The target was a thioredoxin-like fold domain-containing protein from Oscillospiraceae bacterium: MKKLKVFILKNCPYCIRAIAYINELVKENSAYADIEVEYIDERKDSAIADKYDYFYVPSFYIEEKKVFEGAIDKDGVRKILDKFI

The starting binder was an antibody Fv, with VH and VL each numbered sequentially: VH: EVQLVESGGGLVQPGGSLRLSCAASGFTSSRYLDHWVRQAPGKGLEWVASITSTDGFTYYADSVKGRFTISADTSKNTAYLQMNSLRAEDTAVYYCARTDTTRLRAINLYLSYWGQGTLVTVSS VL: DIQMTQSPSSLSASVGDRVTITCRASQDIDDSLAWYQQKPGKAPKLLIYSADKLHSGVPSRFSGSRSGTDFTLTISSLQPEDFATYYCQQYVHYGTALTFGQGTKVEIK

Structure prediction before any mutation:
């Protein structure tokens, strides 16, 4: 089963917005409800994060492939979630 | 050794355009960011734009969004800054700089290498 | 945007003096802070990265430290070649903006 990995950093405004968009979209569309989302704090879980190739947070991965990194709007998050359906 | 060389500066009228180039040589890493940083006469440093070597993602300061475009040709090891709709406040020395990294996660985004700069003057 | 407030904007000092320059970040940037030296007519040169790590070839009289969101560059014994302008820069990798402090000019007394 595919899951969405999102690398984040504490107090990152773009990460906070991305998490909020994910939560909103899951509430708005039941097709997204079964998507497993794993948030990895790159400072807290640095040993895990160091295995991934990215420059900016938030950074989005599906099946170990980066699909997006950096500031993202709600439509951009919707496009990522659509990859699961 | 490693070197960054800017070119393309000059005198231009307000509303005009210029394209700056940053030629890199001596670098061996394929993972880096190229940056443009400017300095108005007698003023401090201001970051302008960045581009990633791997995915070509671009980032801009608010003061230049919609007017400036950063790009790169990795086969030529060259980054570009297309500057449109130039204003007097864009007058500055423009430096290119590079963040070069061997780590997979690039958390050290400081500017290790700098060119010597190219002057852009926007004046009637 | 993360604002970097650098102080003082200028200072006068004599050779041999201990010089301290401060930067404060408007929010937590961890240790993602660099210090640069710039001499007139020259490109900036990296001195310190990760708040307290000396870049290769930089003399040991330079040091950096962090306390929360306050960052300090110290020159333990000022030399003639240290009269320059110093900039701090945050590079925390969210929000994409790389912001500099406004600079501190170190002048001969």
């Amino acid at each position: 089963m595919k899951k969405l990995k999102v690398f984040i950093l504490k107090n990152c405004p773009y990460c906070i917005r991305a998490i909020a968009y994910i939560n909103e979209l899951v509430k708005e569309n039941s097709a997204y409800a079964d998507i497993e989302v794993e948030y990895i704090d790159e400072r807290k879980d640095s040993a895990i994060a160091d295995k991934y190739d990215y420059f900016y947070v938030p950074s989005f991965y599906i099946e170990e492939k980066k699909v997006f990194e950096g500031a993202i709007d709600k439509d951009g998050v919707r496009k990522i979630l659509d990859k699961f359906i | 050794e490693v070197q960054l060389v800017e070119s393309g500066g000059g005198l231009v009228q307000p509303g005009g355009s210029l394209r700056l180039s940053c030629a890199a040589s001596g670098f061996t890493s394929s993972r880096y960011l190229d940056h443009w940083v400017r300095q108005a006469p007698g003023k401090g440093l201001e970051w302008v734009a960045s581009i990633t070597s791997t995915d070509g993602f671009t980032y801009y300061a608010d003061s230049v969004k919609g007017r400036f475009t950063i790009s790169a040709d990795t086969s030529k090891n060259t980054a570009y800054l297309q500057m449109n709709s130039l204003r007097a406040e864009d007058t500055a020395v423009y430096y290119c700089a590079r963040t070069d990294t061997t780590r997979l996660r690039a958390i050290n985004l400081y500017l290790s290498y700098w060119g010597q700069g190219t002057l852009v003057t926007v004046s009637s | 945007d993360i604002q970097m407030t650098q102080s003082p904007s200028s200072l006068s000092a004599s050779v041999g003096d201990r010089v301290t320059i401060t930067c404060r970040a408007s929010q937590d940037i961890d240790d993602s802070l660099a210090w640069y030296q710039q001499k007139p007519g020259k490109a900036p040169k990296l001195l310190i990265y990760s708040a307290d790590k000396l870049h290769s070839g930089v003399p040991s009289r330079f040091s950096g430290s962090r306390s929360g969101t306050d960052f300090t560059l110290t020159i333990s014994s000022l030399q003639p070649e240290d009269f320059a302008t110093y900039y701090c820069q945050q590079y925390v990798h969210y929000g994409t903006a790389l912001t500099f402090g406004q600079g501190t000019k170190v002048e001969i007394k």

Every structure and every effect described here was computed from modelled interfaces; none was measured at the bench.

## Step 1: VH positions 32 and 55

The first step combined two replacements in VH, Y32L in CDR-H1 and D55T in CDR-H2. Tyr32 had only brushed the target's Phe55. Asp55 had formed a salt bridge with the target's Lys66, although it also sat near Glu69, which carries the same negative charge.

The predicted effect of Y32L with D55T on binding was neutral, so the starting design remained the current lead. In the model, Leu32 found no lasting contact, while Thr55 hydrogen-bonded to the target's Asp53 and packed against it. That new bond may have made up for the lost salt bridge.

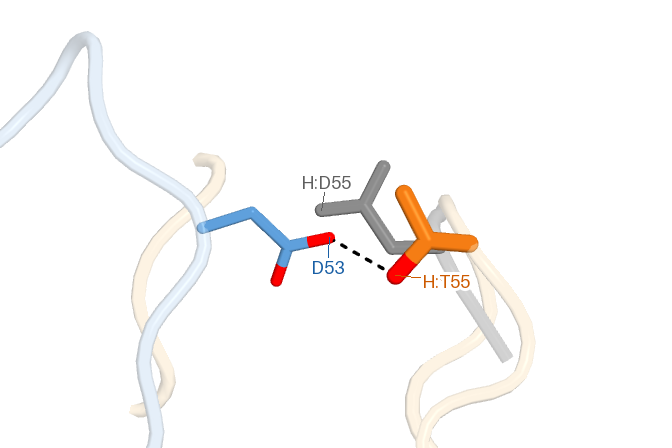
Close-up of D55T in VH, with the old binder laid onto the new pose: old side chain gray, new one orange, and the target's Asp53 blue. Throughout, dashed lines are the polar contacts of just the one model drawn; a bond that most other predictions lack is treated as absent in the text.

## Step 2: VH position 55, VL positions 93 and 94

Three replacements came together: D55Y in VH, and H93S and Y94L in CDR-L3 of VL. Asp55 still held its salt bridge with Lys66. His93 was busier. It hydrogen-bonded to the target's Glu42 and to the backbone of Phe55, paired backbone to backbone with Val57, and packed against Glu42, Phe55, Tyr56 and Val57. Tyr94 lay against Cys12 and Pro13.

So, the triple variant versus the current lead: it was predicted to bind more weakly, and the lead stayed. The model could not place the new side chains reliably, so their contacts are unknown. One plausible reason is that serine is too small to cover what histidine had covered, but the three changes cannot be separated.

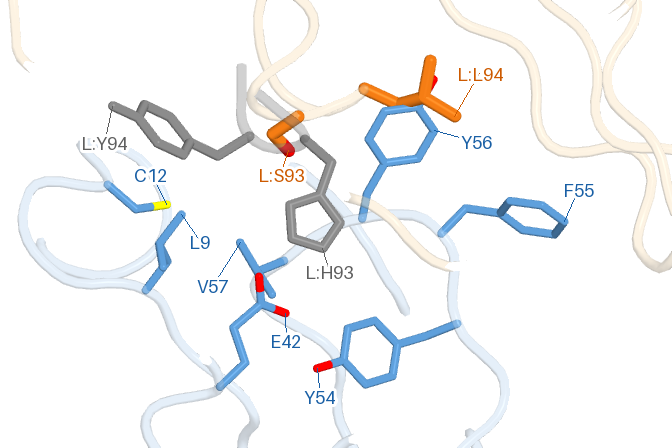
Close-up of H93S and Y94L in VL, the variant laid onto the earlier design's pose, with the target's Leu9, Cys12, Glu42, Tyr54, Phe55, Tyr56 and Val57.

## Step 3: VH position 55 alone

This step made one replacement, D55N in VH. It kept the side chain's size almost unchanged but removed the negative charge that had paired with Lys66 and sat close to Glu69.

Predicted binding to the target after D55N was, tentatively, unchanged, and the current lead stayed in place. Asn55 hydrogen-bonded to the target's Asp53. Elsewhere, Phe57 of VH gained packing on Asp53 and Lys66, while Arg31 of VH lost its salt bridge with Asp53. The charge at position 55 appeared dispensable here, perhaps because Lys66 attracted it while Glu69 repelled it.

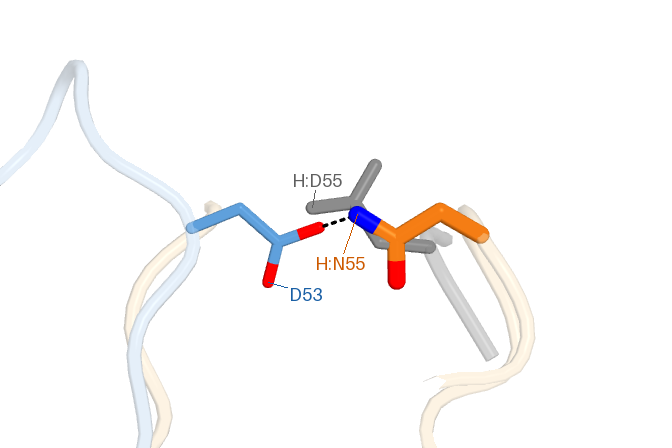
Close-up of D55N in VH, the old binder laid onto the new pose, with the target's Asp53.

## Step 4: VH positions 31, 54 and 104

The replacements were R31F in CDR-H1, T54F in CDR-H2 and L104E in CDR-H3, all in VH. Arg31 had made a salt bridge with the target's Asp53 and packed on Asp53 and Phe55. Thr54 had hardly met Phe55. Leu104 had rested on Lys51 and Asp53.

The sequence containing R31F, T54F and L104E was predicted to bind the target more loosely, so the lead was kept. No dependable placement emerged for the new side chains. Phenylalanine has no charge to offer Asp53, which may have contributed, though any of the three could have done the harm.

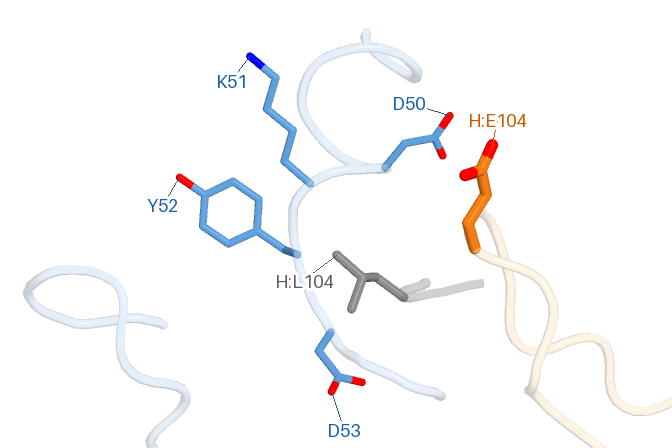
Close-up of L104E in VH, the variant laid onto the earlier design's pose, with the target's Asp50, Lys51, Tyr52 and Asp53.

## Step 5: VH position 31, VL position 94

Here R31F in VH returned, this time paired with Y94L in VL. The side chains being replaced were the same as before: Arg31, bound to Asp53 and packed on Phe55, and Tyr94, lying on Cys12 and Pro13.

Binding to the target was what we examined for this pair, and the predicted result was a loss relative to the current lead, which stayed. Again the model gave no trustworthy position for either new side chain. Leucine lacks tyrosine's aromatic ring and hydroxyl, and phenylalanine lacks arginine's charge; either loss could have mattered.

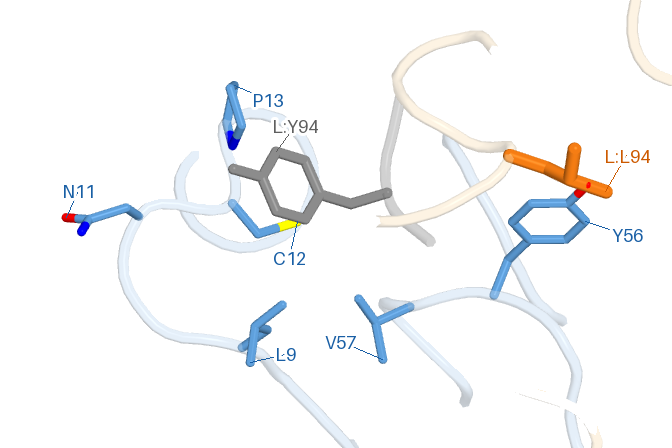
Close-up of Y94L in VL, the variant laid onto the earlier design's pose, with the target's Leu9, Asn11, Cys12, Pro13, Tyr56 and Val57.

## Step 6: VH position 106

A single replacement followed, A106N in CDR-H3 of VH. Ala106 had made a backbone-to-backbone hydrogen bond with the target's Tyr54, and its small side chain had packed on Phe55.

The binder bearing A106N was predicted to stick to the target far better than the current lead, and it became the new lead. With nothing else changed, the gain belongs to this replacement. Its cause is less clear, because Asn106 kept the same two contacts. The additions were elsewhere in VH: Asp55 now packed on Lys66, and Phe57 on Lys66 and Val67. The contacts do not show how asparagine would have brought that about.

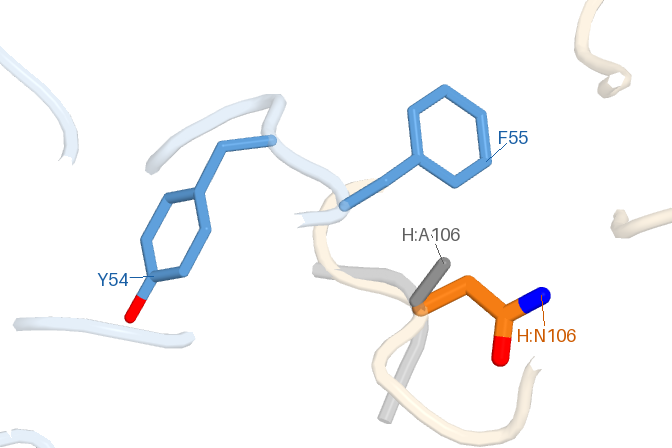
Close-up of A106N in VH, with the target's Tyr54 and Phe55.

## Step 7: VH position 105, VL positions 96 and 97

Next came R105D in VH with T96G and A97M in VL. Arg105 had formed salt bridges with the target's Glu42 and Asp50 and packed on Ala49, Asp50 and Tyr54. Thr96 had packed on Tyr14, and Ala97 had touched nothing steadily.

The predicted effect of the three together was positive, and they were carried forward as the current lead. Asp105 now merely grazed Phe55, and the backbone bond from Asn106 to Tyr54 was gone. In VL, however, Met97 packed on Tyr14, Asp1 hydrogen-bonded to Tyr14, Tyr94 reached Leu9, and Gly95 paired backbone to backbone with Val57. Methionine's longer nonpolar side chain may have helped, but the credit cannot be divided.

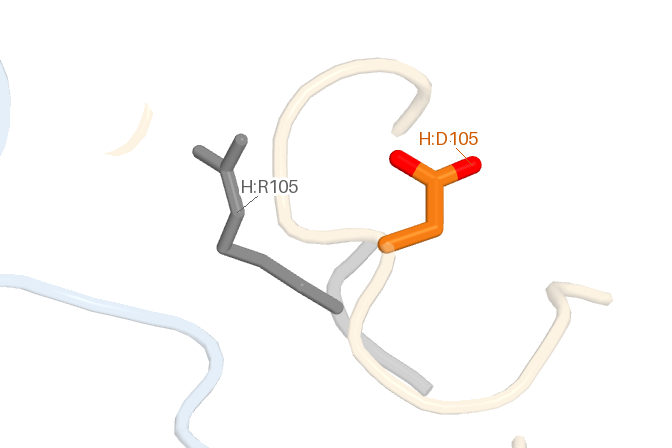
Close-up of R105D in VH, the old binder laid onto the new pose, with no target residue near enough to be drawn.

## Step 8: VL positions 93 and 94

The replacements were H93T and Y94V, both in VL. His93 still held Glu42 and paired with the backbone of Val57. Tyr94 now covered a wide patch: Leu9, Asn11, Cys12, Pro13, Tyr14 and Val57.

So, the H93T and Y94V variant versus the current lead: it was predicted to bind much more weakly, and the lead stayed. The new side chains could not be placed with any certainty. Both are smaller and neither is aromatic, so lost coverage is a reasonable guess.

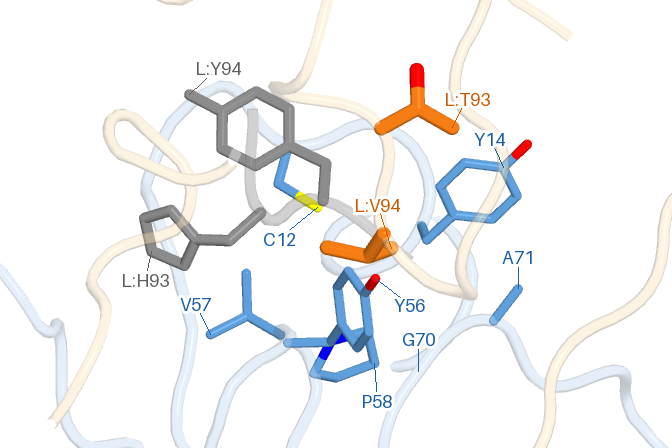
Close-up of H93T and Y94V in VL, with the target's Cys12, Tyr14, Tyr56, Val57, Pro58, Gly70 and Ala71.

## Step 9: VH positions 55, 101 and 104

Three VH replacements were made, D55G, T101S and L104K. Asp55 had its salt bridge with Lys66, Thr101 packed on Phe55, and Leu104 packed on Asp53.

Predicted binding to the target after these changes was, tentatively, reduced, and by a large margin; the lead was unchanged. None of the three new residues held a steady contact. Asn106 of VH also lost its packing on Phe55, and Asp1 of VL its hydrogen bond to Tyr14. Glycine has no side chain with which to engage Lys66 or Asp53, which may be part of the story.

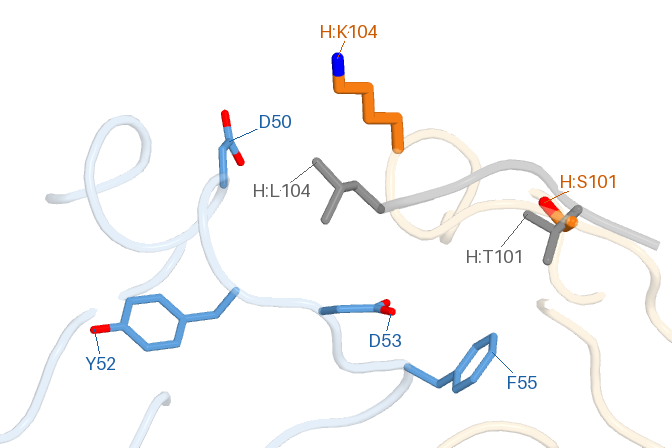
Close-up of T101S and L104K in VH, with the target's Asp50, Tyr52, Asp53 and Phe55.

## Step 10: VH position 104, VL position 93

This step paired L104Q in VH with H93W in VL. Leu104 had packed on Asp53, and His93 had kept its hydrogen bond to Glu42, its packing and its backbone pairing with Val57.

The sequence containing L104Q and H93W was predicted to bind the target far more loosely, and the lead held. Neither new side chain had a reliable position. Tryptophan is aromatic like histidine but much bulkier, so crowding is possible.

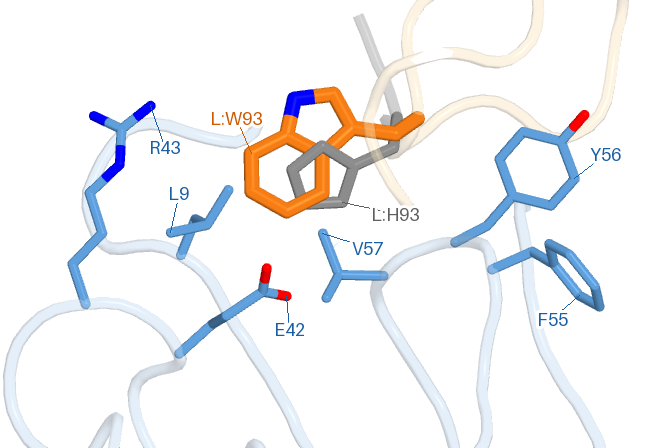
Close-up of H93W in VL, with the target's Leu9, Glu42, Arg43, Phe55, Tyr56 and Val57.

## Step 11: VH position 107, VL position 98

The replacements were I107S in VH and L98Y in VL. Neither Ile107 nor Leu98 had made any steady contact with the target.

Binding was again the question for this pair, and the predicted result was a gain over the current lead, so both changes were carried forward. Ser107 still touched nothing steadily. Tyr98 hydrogen-bonded to the target's Tyr56 and packed on it, which probably explains much of the gain, although a share from serine cannot be excluded.

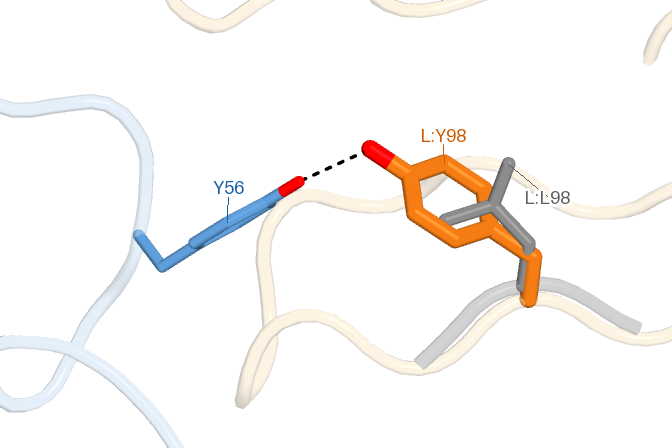
Close-up of L98Y in VL, with the target's Tyr56.

## Step 12: VH positions 30, 104 and 112

Three more VH replacements came together, S30D, L104K and S112E. Ser30 and Ser112 had no lasting contacts, while Leu104 packed on Tyr52 and Asp53.

The binder bearing them was predicted to stick to the target worse than the current lead, which stayed. Yet Lys104 made hydrogen bonds to the backbone of Ala49 and Tyr52 and to Tyr54, and packed on Tyr54. Asp30 and Glu112 met nothing steadily. These contacts do not explain the loss.

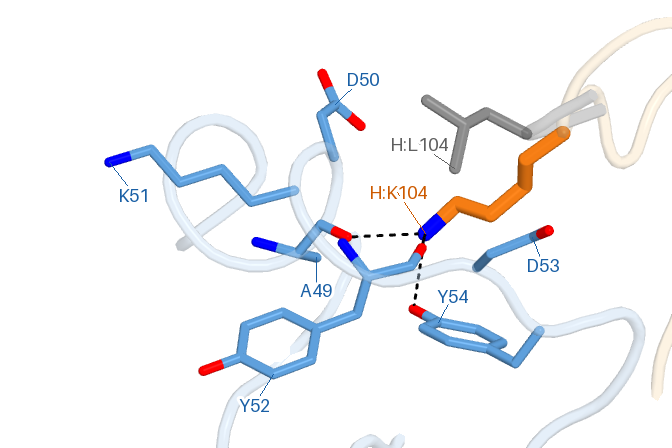
Close-up of L104K in VH, with the target's Ala49, Asp50, Lys51, Tyr52, Asp53 and Tyr54.

## Step 13: VH position 103, VL positions 94 and 98

The replacements were R103A in VH with Y94H and Y98H in VL. Arg103 had only skimmed Asp53. Tyr94 packed on Leu9, Asn11, Cys12, Tyr14 and Val57, and Tyr98 both packed on and hydrogen-bonded to Tyr56.

The predicted effect on binding was strongly negative, and the lead remained. His94 kept only Cys12 and Tyr14, His98 kept its hydrogen bond but not its packing, and Met97 came away from Tyr14. Histidine's smaller ring probably covered less of the target.

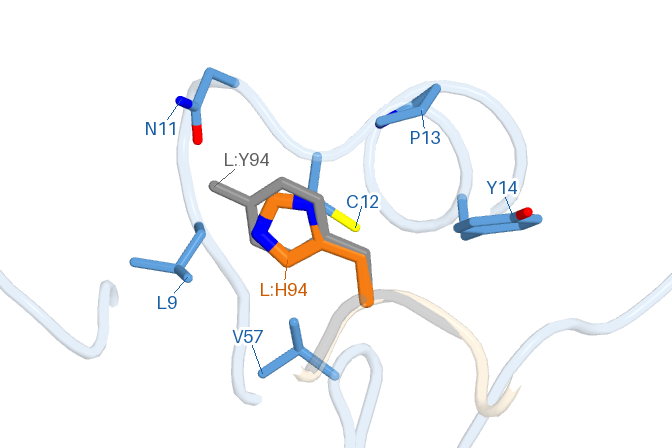
Close-up of Y94H in VL, with the target's Leu9, Asn11, Cys12, Pro13, Tyr14 and Val57.

## Step 14: VH position 108, VL position 53

This step combined N108D in VH with K53T in CDR-L2 of VL. Neither original residue had a steady contact with the target.

So, this variant versus the current lead: it was predicted to bind much more weakly, and the lead stayed. The new residues touched nothing steadily either, and VH even gained contacts, with Arg31 and Asn106 hydrogen-bonding to the backbone of Tyr54. The contacts leave this loss unexplained.

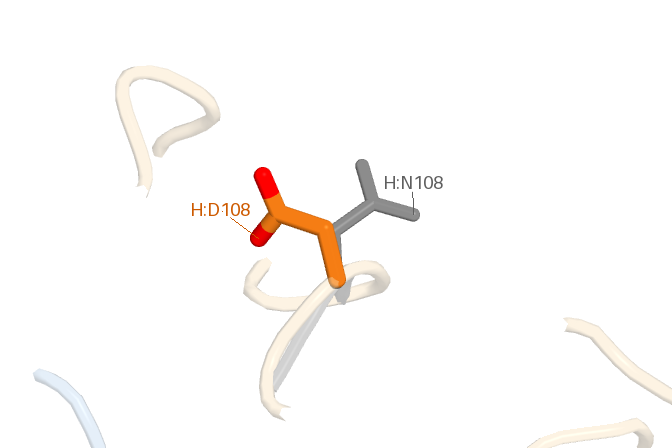
Close-up of N108D in VH, with no target residue near enough to be drawn.

## Step 15: VH positions 101 and 106, VL position 93

The replacements were T101S and N106D in VH, and H93D in VL. Thr101 had grazed Phe55, Asn106 had packed on it, and His93 had held Glu42, Tyr56 and Val57.

Predicted binding after these changes was, tentatively, reduced, again by a large margin, and the lead was kept. Asp106 lost its hold on Phe55. Asp93 kept Tyr56 and its backbone pairing with Val57, but now sat near Glu42, where like charges probably repelled.

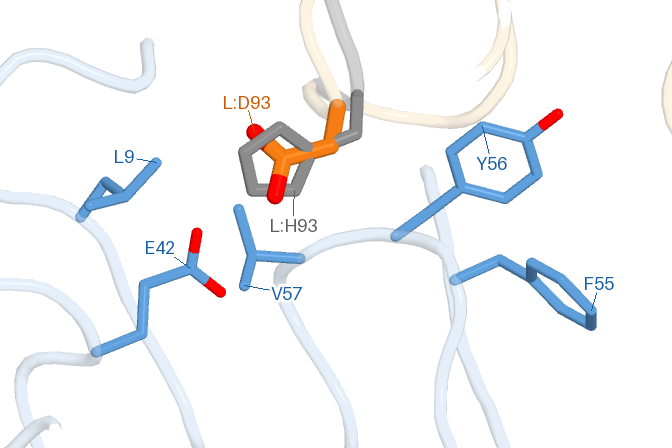
Close-up of H93D in VL, with the target's Leu9, Glu42, Phe55, Tyr56 and Val57.

## The best design and what the target wants

The best design overall was the one from step 11, predicted to bind far more tightly than the start. It carried R105D, A106N and I107S in VH, and T96G, A97M and L98Y in VL: VH: EVQLVESGGGLVQPGGSLRLSCAASGFTSSRYLDHWVRQAPGKGLEWVASITSTDGFTYYADSVKGRFTISADTSKNTAYLQMNSLRAEDTAVYYCARTDTTRLDNSNLYLSYWGQGTLVTVSS VL: DIQMTQSPSSLSASVGDRVTITCRASQDIDDSLAWYQQKPGKAPKLLIYSADKLHSGVPSRFSGSRSGTDFTLTISSLQPEDFATYYCQQYVHYGGMYTFGQGTKVEIK

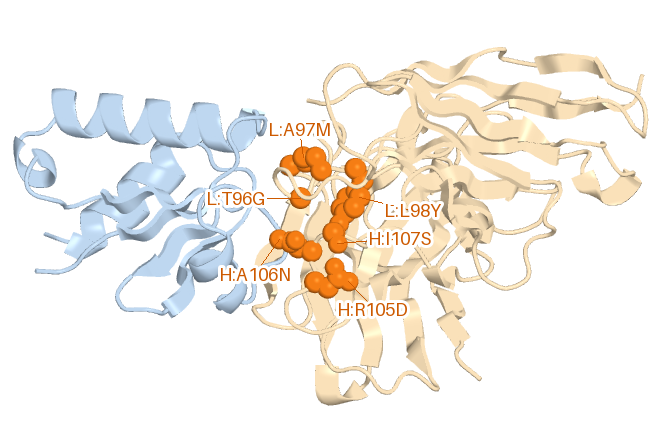
The whole final complex, with the target pale blue, the binder pale orange, and the side chains that differ from the start shown as orange spheres.

The predictions favor a binder that covers the target's Phe55, Tyr56 and Val57 and reaches across to Leu9, Cys12 and Tyr14. In VL, they favor histidine at 93, where serine, threonine, tryptophan and aspartate all came with losses, and tyrosine at 94, where leucine, valine and histidine did too. Those changes always had company, so the case is consistent rather than proven. Methionine at 97 and tyrosine at 98 suit the neighboring Tyr14 and Tyr56.

In VH, asparagine at 106 has the clearest support, since it was tested alone. Leucine at 104 and arginine at 31, the latter facing Asp53, look worth keeping, though their replacements were never tested singly. Position 55 is more forgiving: asparagine matched aspartate, and so did threonine alongside a second change. Arg105 could be given up, at least together with the two VL changes of step 7. Leu33, Phe57 and Tyr59 also pack on the target in the final model, but were never varied.

What to avoid, on these predictions, is an acid beside Glu42, smaller side chains at VL 93 and 94, and the assumption that a residue without contacts is free to change, as step 14 warned.